The binder covered a sheet of strands on the ribosomal silencing factor RsfS from Flavobacteriales, along with the loops and helices at its edges. This surface mixed aromatic and aliphatic side chains with scattered charges.

Target sequence: MNPITPPPTEALTQAIVEGLDSLKAHDIVSLDLRPLTHAIASTFVIASGTSRTQVEALARSVEATTTTTLNERPWGVHGLRGGEWVILDYSDVVVHIFHDESRAHYALEELWGDAPAQHHKAQENA

Starting antibody Fv: VH: EVQLVQSGAEVKKPGASVKVSCKASGYTYTGDTIHWVRQAPGQGLEWIGGIDPGSGVTKYRRKFQGRVTMTADTSTSTVYMELSSLRSEDTAVYYCTRLFFEDFLFFFDYWGQGTLVTVSS VL: DVQVTQSPSSLSASVGDRVTITCRSSQSIKNIFGIKFLSWYLHKPGKAPQLLIYGESTRASGVPDRFSGSGSGTDFTLTISSLQPEDFATYYCLQIDLLLSTFGQGTKVEIK

Modelled complex:
């Protein structure tokens, strides 16, 4: 097998969105940070869950999906214990999974409002 | 209670390598990364890099790229830092520490006791 | 890369003095919360660093009330309201972002 090449940011973002959607995250948004001069990553993916248990499950689903489809694991996963805000750091792509109340409080999309945004349609699975 | 226990002091010659261990106990793995920080005599604290023990993914400060390797053994809850091509200026106390995230904040909450690495002819 | 600069590099003060140490980020990384991930550590020779303040202003458990932290924009401050003999140490601020952690260069506090 030849050396493994990292997947493009778009492929990683798509796998992340699939992991979020499979457990019915809502308000899934990706922000393209590449046009911004001081961005620490190329892309943020932001989503919400309705409970702390769902937020933890969403994080696990994202990690499982990126692992199984792309053999990609995050550099760090933070906030699982609390379940109010979980970060999965894939370096170039950073995933933010919020409990609903936390997302409204921090207004992350407003802070990065100059970034081009893509709103991802929820998948109907039930 | 969380404890980080490091391996003992090392004396090395220039050009050699050193591998320092950091064993976590009282610590349930849930995505906390382990970082390494050193202090050379007369110098400040210097962040070297970190590792996610679960994924094995690492990040290193550019200065150390190519000379440092961090690995993890999740079965023993131990992380390792190996520094190669040692020079006298690598003489320092090396600390491992846990990066904790709670209540929307990051901080280093627990530190190992430190490992003195001396590089001399 | 973000640079974190402390001021002063060293100071001498008497017991009872009010001491202020400043930490300045060279570039604002947009804080994804509107809050800087900044913490303060005390370091004495022969001992592990000790967390004093996290989240800019929250005292860690067991840290005396004389230590306080504050911040505005790119500037953050550690204040010791009444310096005690045991406060002789080097103080570091730390800015943590998702990609790397950056210490300030340290402020050595010497008791006259």
């Amino acid at each position: 097998m030849n050396p493994i090449t990292p997947p493009p940011t778009e492929a990683l973002t798509q796998a992340i969105v699939e992991g979020l959607d499979s457990l019915k995250a809502h308000d899934i948004v990706s922000l393209d940070l590449r046009p911004l001069t001081h961005a620490i990553a190329s892309t943020f993916v932001i989503a919400s869950g309705t409970s702390r248990t769902q937020v933890e499950a969403l994080a696990r689903s994202v990690e499982a999906t990126t692992t199984t489809t792309l053999n990609e694991r995050p550099w760090g996963v933070h906030g699982l214990r609390g379940g109010e805000w979980v970060i999965l750091d894939y370096s170039d792509v950073v995933v933010h999974i919020f409990h609903d109340e936390s997302r409204a409080h921090y207004a992350l999309e407003e802070l990065w409002g100059d970034a081009p945004a893509q709103h991802h349609k929820a998948q109907e699975n039930a | 209670e969380v404890q980080l226990v490091q391996s003992g002091a090392e004396v090395k010659k220039p050009g050699a390598s050193v591998k320092v261990s950091c064993k976590a106990s009282g610590y349930t793995y849930t995505g906390d990364t382990i970082h390494w920080v050193r202090q050379a005599p007369g110098q400040g604290l210097e962040w070297i890099g970190g590792i996610d023990p679960g994924s094995g993914v690492t990040k290193y400060r550019r200065k150390f790229q190519g000379r440092v390797t961090m690995t993890a053994d999740t079965s023993t809850s131990t992380v390792y830092m190996e520094l190669s091509s040692l020079r006298s200026e690598d003489t320092a106390v090396y600390y491992c520490t846990r990066l904790f995230f709670e209540d929307f904040l990051f901080f280093f909450d627990y530190w190992g006791q430190g490992t003195l690495v001396t590089v001399s002819s | 890369d973000v640079q974190v600069t402390q001021s002063p590099s060293s100071l001498s003060a008497s017991v009872g003095d009010r001491v202020t140490i400043t930490c300045r980020s060279s570039q604002s990384i947009k804080n994804i919360f509107g809050i800087k991930f900044l913490s303060w550590y005390l370091h004495k020779p022969g001992k592990a660093p000790q967390l004093l303040i996290y989240g800019e202003s929250t005292r860690a458990s067991g840290v005396p009330d004389r230590f306080s932290g504050s911040g505005s924009g790119t500037d953050f401050t550690l204040t010791i309201s009444s310096l005690q003999p045991e406060d002789f140490a080097t103080y570091y601020c730390l800015q943590i972002d998702l990609l790397l952690s950056t210490f300030g260069q340290g402020t050595k506090v010497e008791i006259k």

Every structure and outcome here came from computation, and none from experiment. Numbering runs sequentially along each chain. Binder residues are marked VH or VL, and unmarked ones belong to the target.

## Trial 1: Smaller hydrophobic residues

Leucine went in place of VH Phe101 and VH Phe106, which both touched His78 and Ile87, and valine in place of VL Ile32, which touched Phe44 and Trp85. This binder was predicted to be a weaker hit than the starting design. Its placement was uncertain, leaving no contacts to interpret.

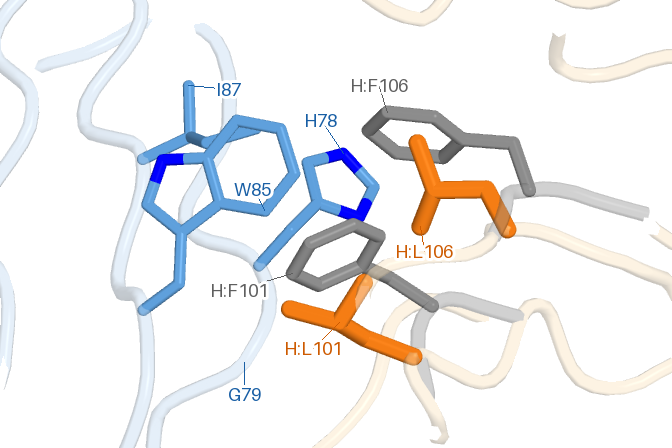
Leucine in place of VH Phe101 and VH Phe106 near His78 and Ile87, with old side chains gray, new ones orange and target residues blue. Each close-up shows one of several predicted models, with close polar atoms joined by dashes; only those that persist from model to model count as bonds in the text.

## Trial 2: Redistributing rings

Tryptophan went in place of VH Thr30 (no regular partner) and VL Phe33 (on Trp85 and Tyr106), glutamine in place of VH Phe101 (on His78, Gly79, Trp85 and Ile87), and phenylalanine in place of VL Leu98 (on Val94). The prediction was a poorer binder than the start, with no reliable binding geometry.

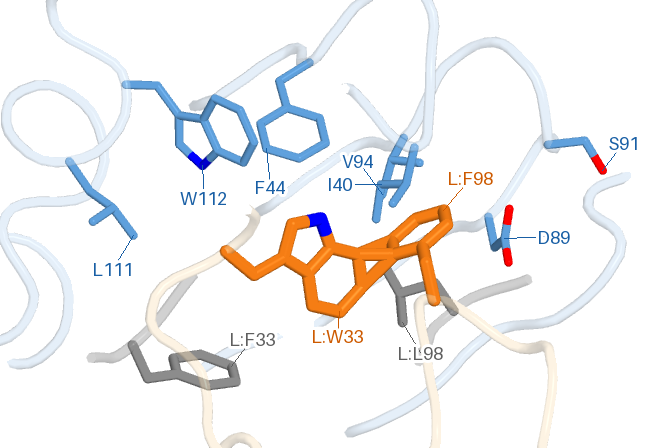
Tryptophan in place of VL Phe33 and phenylalanine in place of VL Leu98, overlaid on the earlier pose near Val94 and Trp112.

## Trial 3: Glycine in CDR-H3

Glycine went in place of VH Phe104, which lay against Trp85 and Tyr106. Owing to this replacement, the modelled complex strengthened greatly, and the variant became the current lead.

Glycine only grazed those rings, but VH Asp103 gained a backbone hydrogen bond to Tyr106, and VH Thr33 met His78. Less bulk and a freer backbone may have let the loop settle.

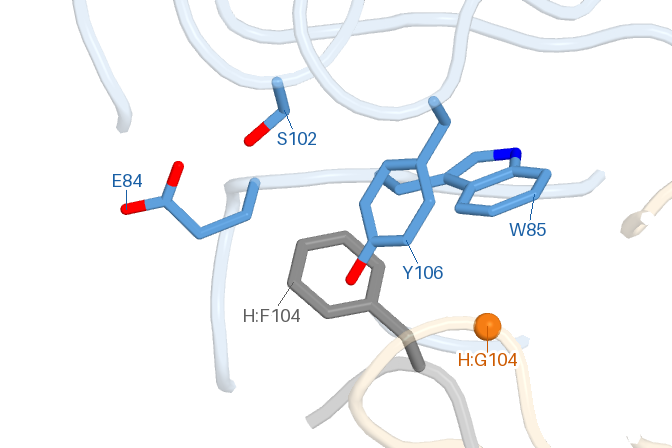
Glycine in place of VH Phe104, beside Trp85 and Tyr106.

## Trial 4: Hydroxyl side chains

Threonine went in place of VH Tyr29 (no regular partner) and VH Ser55 (touching Arg73 and hydrogen-bonded to Pro74's backbone), and tyrosine in place of VL Phe33 (on Trp85 and Ile87). The computed result was a weaker hit than the current lead.

VH Thr55 lacked the hydrogen bond, VL Tyr33 kept only Trp85, and bonds to Ser91 and Tyr106 disappeared elsewhere. Together, these losses may explain the decline.

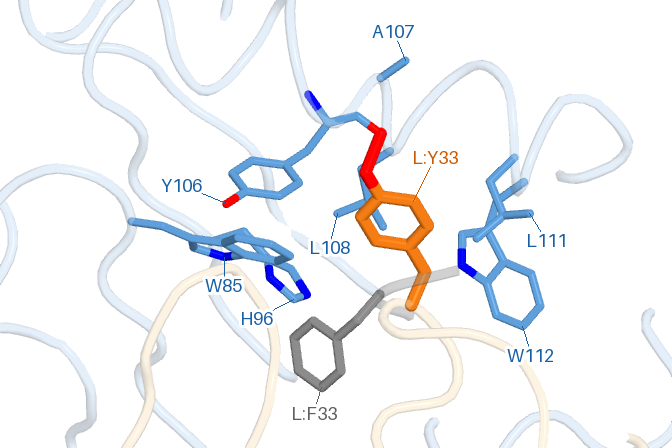
Tyrosine in place of VL Phe33, near Trp85 and Tyr106.

## Trial 5: Both CDR3 loops

Leucine went in place of VH Phe100, glutamate in place of VH Gly104 and phenylalanine in place of VL Asp97, which had brushed Arg81, Trp85 and Ile40 respectively. Tyrosine replaced VH Phe106, on His78 and Ile87. Predicted binding was far poorer than the current lead's. Crowding at VH 104 was possible, but no dependable structure emerged to show it.

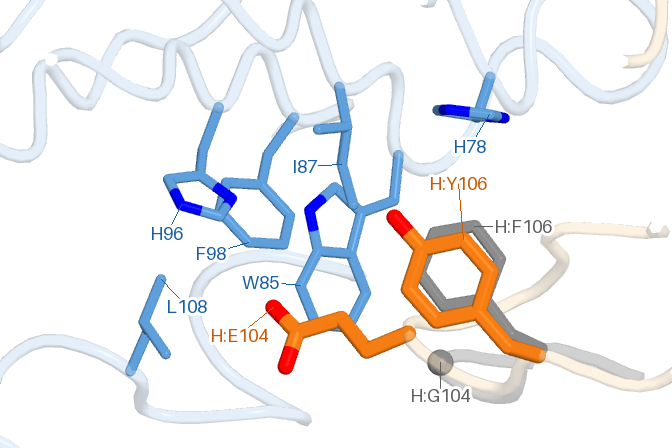
Tyrosine in place of VH Phe106 and glutamate in place of VH Gly104, overlaid on the earlier pose near His78, Trp85 and Ile87.

## Trial 6: An acid in CDR-H1

Aspartate went in place of VH Gly31, which skimmed Val77. The modelled complex stayed about as strong, and the replacement was not kept. A new salt bridge to Arg81 was perhaps offset by the lost hydrogen bond between VH Lys59 and Ser91.

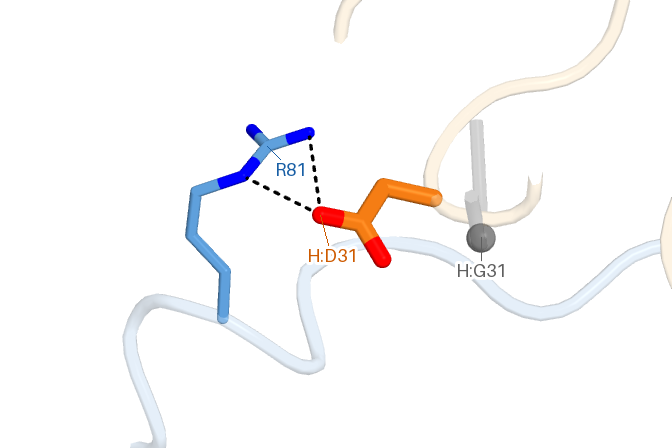
Aspartate in place of VH Gly31, beside Arg81.

## Trial 7: A ring in CDR-L3

Phenylalanine in place of VL Asp97, which grazed Ile40, was now tried alone. This binder was a weaker predicted hit than the current lead.

The ring rested on Ile40, but VL Leu99 shifted from Ser91 to Trp75 and His78, and VL Phe33 lost Trp85. The added packing apparently came at its neighbours' expense.

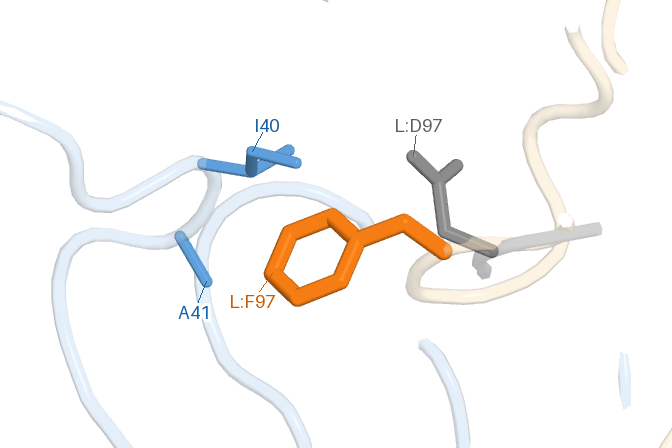
Phenylalanine in place of VL Asp97, beside Ile40 and Ala41.

## Trial 8: CDR-H1 and CDR-H3

Phenylalanine went in place of VH Tyr29 (no regular partner), asparagine in place of VH Asp32 (salt-bridged to Arg81), and histidine in place of VH Gly104 (brushing Trp85 and Tyr106). The variant was expected to bind far more poorly than the current lead and could not be placed reliably. Restored bulk at VH 104 was again a suspect, though not isolated.

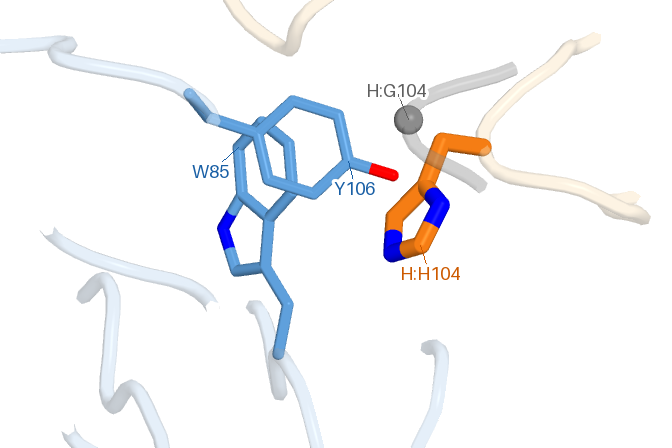
Histidine in place of VH Gly104, near Trp85 and Tyr106.

## Trial 9: Rearranging charges

Phenylalanine went in place of VH Lys59 (on Trp75 and Ser91), tyrosine in place of VH Phe101 (on His78, Trp85 and Ile87), isoleucine in place of VH Asp103 (backbone-bonded to Tyr106), and aspartate in place of VL Leu98 (on Val94). With these replacements, the predicted complex weakened sharply. Its geometry was unresolved, although a carboxylate would plausibly sit badly against valine.

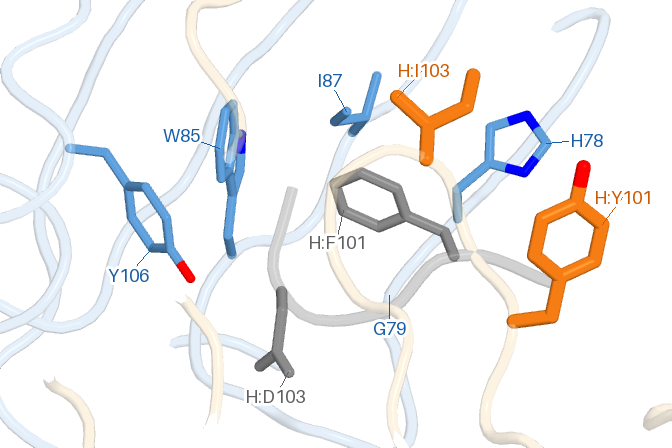
Tyrosine in place of VH Phe101 and isoleucine in place of VH Asp103, near His78, Trp85 and Tyr106.

## Trial 10: Both CDR1 loops

Asparagine went in place of VH Asp32 (paired with Arg81), valine in place of VH Thr33 (on His78), and alanine in place of VL Gly34 (skimming Leu111). The computed hit was comparable to the current lead, which stayed.

The salt bridge vanished, while valine added Trp75 and alanine leaned on Leu111. Extra nonpolar contact may have compensated, or the bridge mattered little.

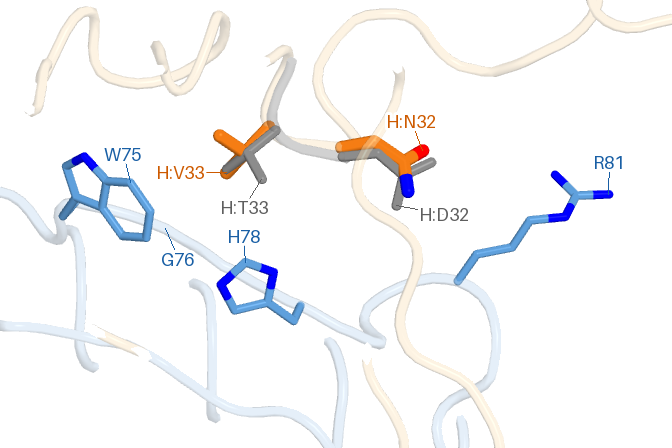
Valine in place of VH Thr33 and asparagine in place of VH Asp32, near Trp75, His78 and Arg81.

## Trial 11: CDR-H2 and a proline

Asparagine went in place of VH Asp52 (touching Gly76 and bonded to Val77's backbone), aspartate in place of VH Gly54 (no regular partner), and proline in place of VL Ile32 (on Ile40, Phe44, His96 and Trp112). Predicted to be a better binder, this became the current lead.

VH Asn52 hydrogen-bonded to the backbone of Pro74 and Trp75, while VH Asp54 merely brushed Arg73. VL Pro32 kept most of the packing and added a backbone hydrogen bond to Trp112. An amide able to donate hydrogen bonds, or a stiffer VL loop, could have helped.

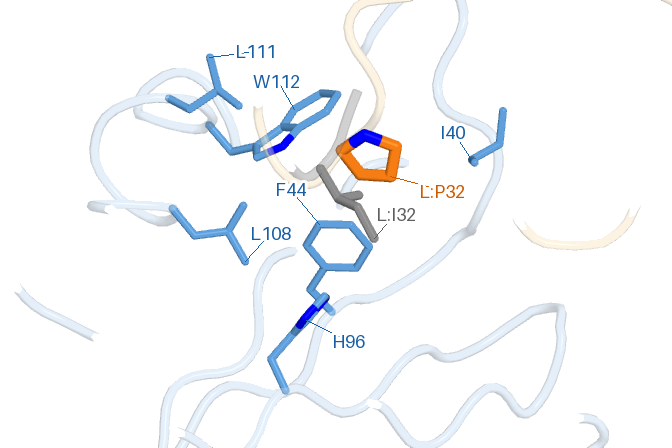
Proline in place of VL Ile32, near Ile40, Phe44 and Trp112.

## Trial 12: Reshaping VH loops

Tryptophan went in place of VH Thr33 (now on Trp75), with glutamine in place of VH Phe101 and proline in place of VH Phe106 (both on His78 and Ile87). Owing to this combination, the modelled complex weakened greatly and had no clear arrangement. Removing both phenyl rings probably left the sheet's hydrophobic patch poorly covered.

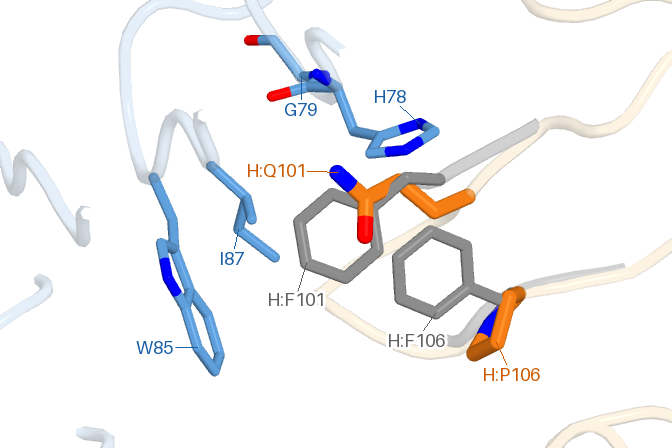
Glutamine in place of VH Phe101 and proline in place of VH Phe106, overlaid on the earlier pose near His78 and Ile87.

## Trial 13: Charges and a methionine

Aspartate went in place of VH Thr30 and lysine in place of VH Arg98, both near Arg81. Arginine replaced VH Phe101 (on His78, Trp85 and Ile87), and methionine replaced VL Leu98 (on Ile40 and Val94). This was a far weaker predicted hit than the current lead. Burying arginine's charge may have been costly, but the structure was too uncertain to tell.

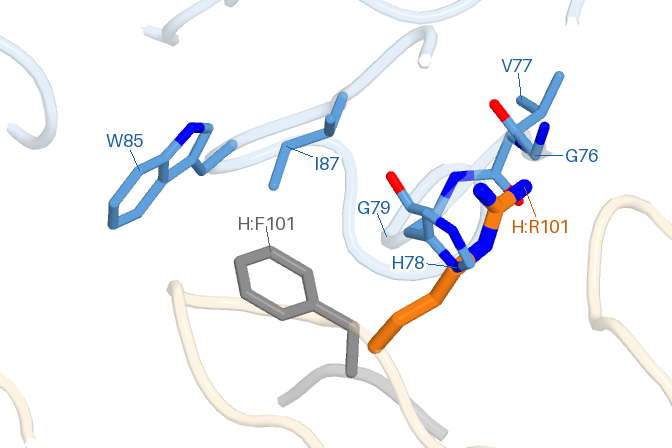
Arginine in place of VH Phe101, overlaid on the earlier pose near His78, Trp85 and Ile87.

## Trial 14: One base for another

Arginine went in place of VL Lys36, which had no lasting contact with the target. Expected binding was on par with the current lead, which was retained. Arginine found no partner either, which probably explains the tie, although VL Phe33 lost Trp85.

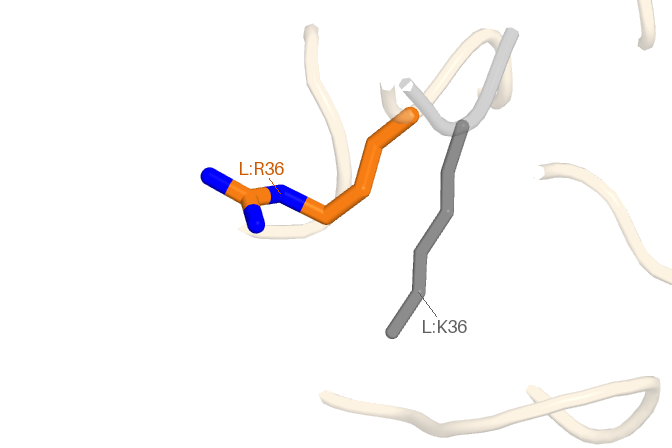
Arginine in place of VL Lys36, with no target residue close enough to draw.

## Trial 15: Three separate loops

Leucine went in place of VH Lys59 (on Trp75 and bonded to Ser91), threonine in place of VH Phe101 (on His78, Trp85 and Ile87), and histidine in place of VL Gln27 (grazing His38). The computed complex weakened greatly.

Threonine hydrogen-bonded to His78 and, through its backbone, Gly79. VH Glu102 gained a salt bridge to Arg81, and VL His27 rested on His38. These gains apparently could not repay the lost Ser91 bond and the lost packing against Trp85 and Ile87.

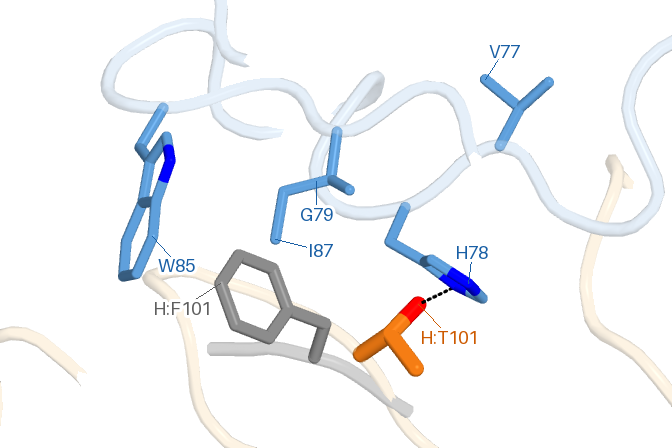
Threonine in place of VH Phe101, near His78, Gly79, Trp85 and Ile87.

## Trial 16: Fewer acids

Lysine went in place of VH Asp54 (brushing Arg73), asparagine in place of VH Asp103 (brushing Tyr106), and threonine in place of both VL Glu56 (no regular partner) and VL Leu99 (on Ser91). This binder was a stronger predicted hit and became the current lead.

VH Lys54 formed a salt bridge with Glu63, while the other new residues touched the target lightly at most. That bridge was a plausible cause, but so was the overall loss of negative charge.

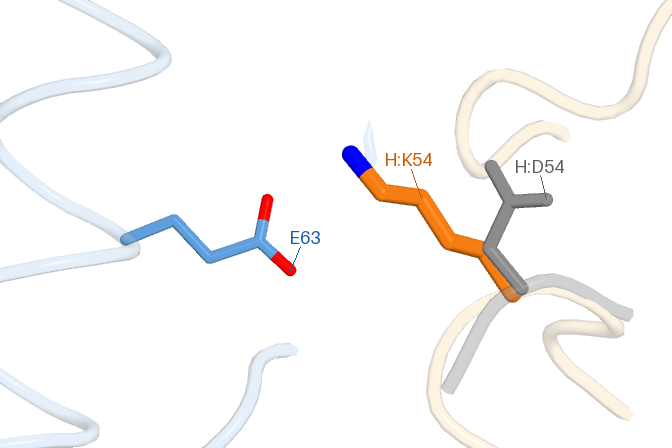
Lysine in place of VH Asp54, beside Glu63.

## Trial 17: Leucines in both chains

Leucine went in place of VH Phe106 (on His78 and Ile87) and VL Phe33 (on Trp85 and Tyr106), histidine in place of VH Asp32 (backbone-bonded to Val77), and arginine in place of VL Lys36 (no regular partner). The prediction was a far poorer binder than the current lead, with no trustworthy placement. Since the arginine alone had been neutral, suspicion fell on the lost rings or the histidine.

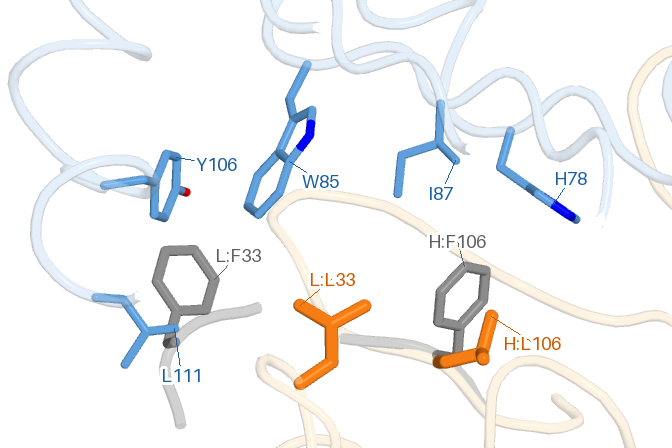
Leucine in place of VL Phe33 and VH Phe106, overlaid on the earlier pose near His78, Trp85, Ile87 and Tyr106.

## What the target wanted

The best design came from trial 16 and also carried the replacements from trials 3 and 11. It was predicted to bind far better than the start, with moderate confidence in its interface.

Final sequence: VH: EVQLVQSGAEVKKPGASVKVSCKASGYTYTGDTIHWVRQAPGQGLEWIGGINPKSGVTKYRRKFQGRVTMTADTSTSTVYMELSSLRSEDTAVYYCTRLFFENGLFFFDYWGQGTLVTVSS VL: DVQVTQSPSSLSASVGDRVTITCRSSQSIKNPFGIKFLSWYLHKPGKAPQLLIYGTSTRASGVPDRFSGSGSGTDFTLTISSLQPEDFATYYCLQIDLTLSTFGQGTKVEIK

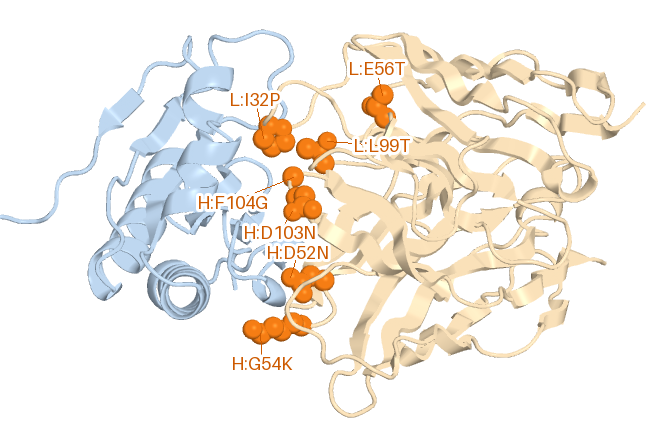
The final complex, with the target pale blue, the binder pale orange and side chains that differ from the start as orange spheres.

The predictions favored phenylalanines at VH 101, VH 106 and VL 33, together covering His78, Trp85, Ile87 and Tyr106. Every variant that changed one fared worse, though always alongside other replacements. The clearest single preference was for glycine at VH 104.

Around this core, they favored VH Asn52 and VH Ser55 bonding to the target backbone around Pro74, VH Lys59 spanning Trp75 and Ser91, and VH Lys54 facing Glu63. Nonpolar VL Pro32 and VL Leu98 suited the surfaces near Leu108 and Val94 respectively.

The predictions argued against bulk at VH 104, phenylalanine at VL 97, and trading aromatic packing for polar contacts. Salt bridges to Arg81 brought no evident advantage.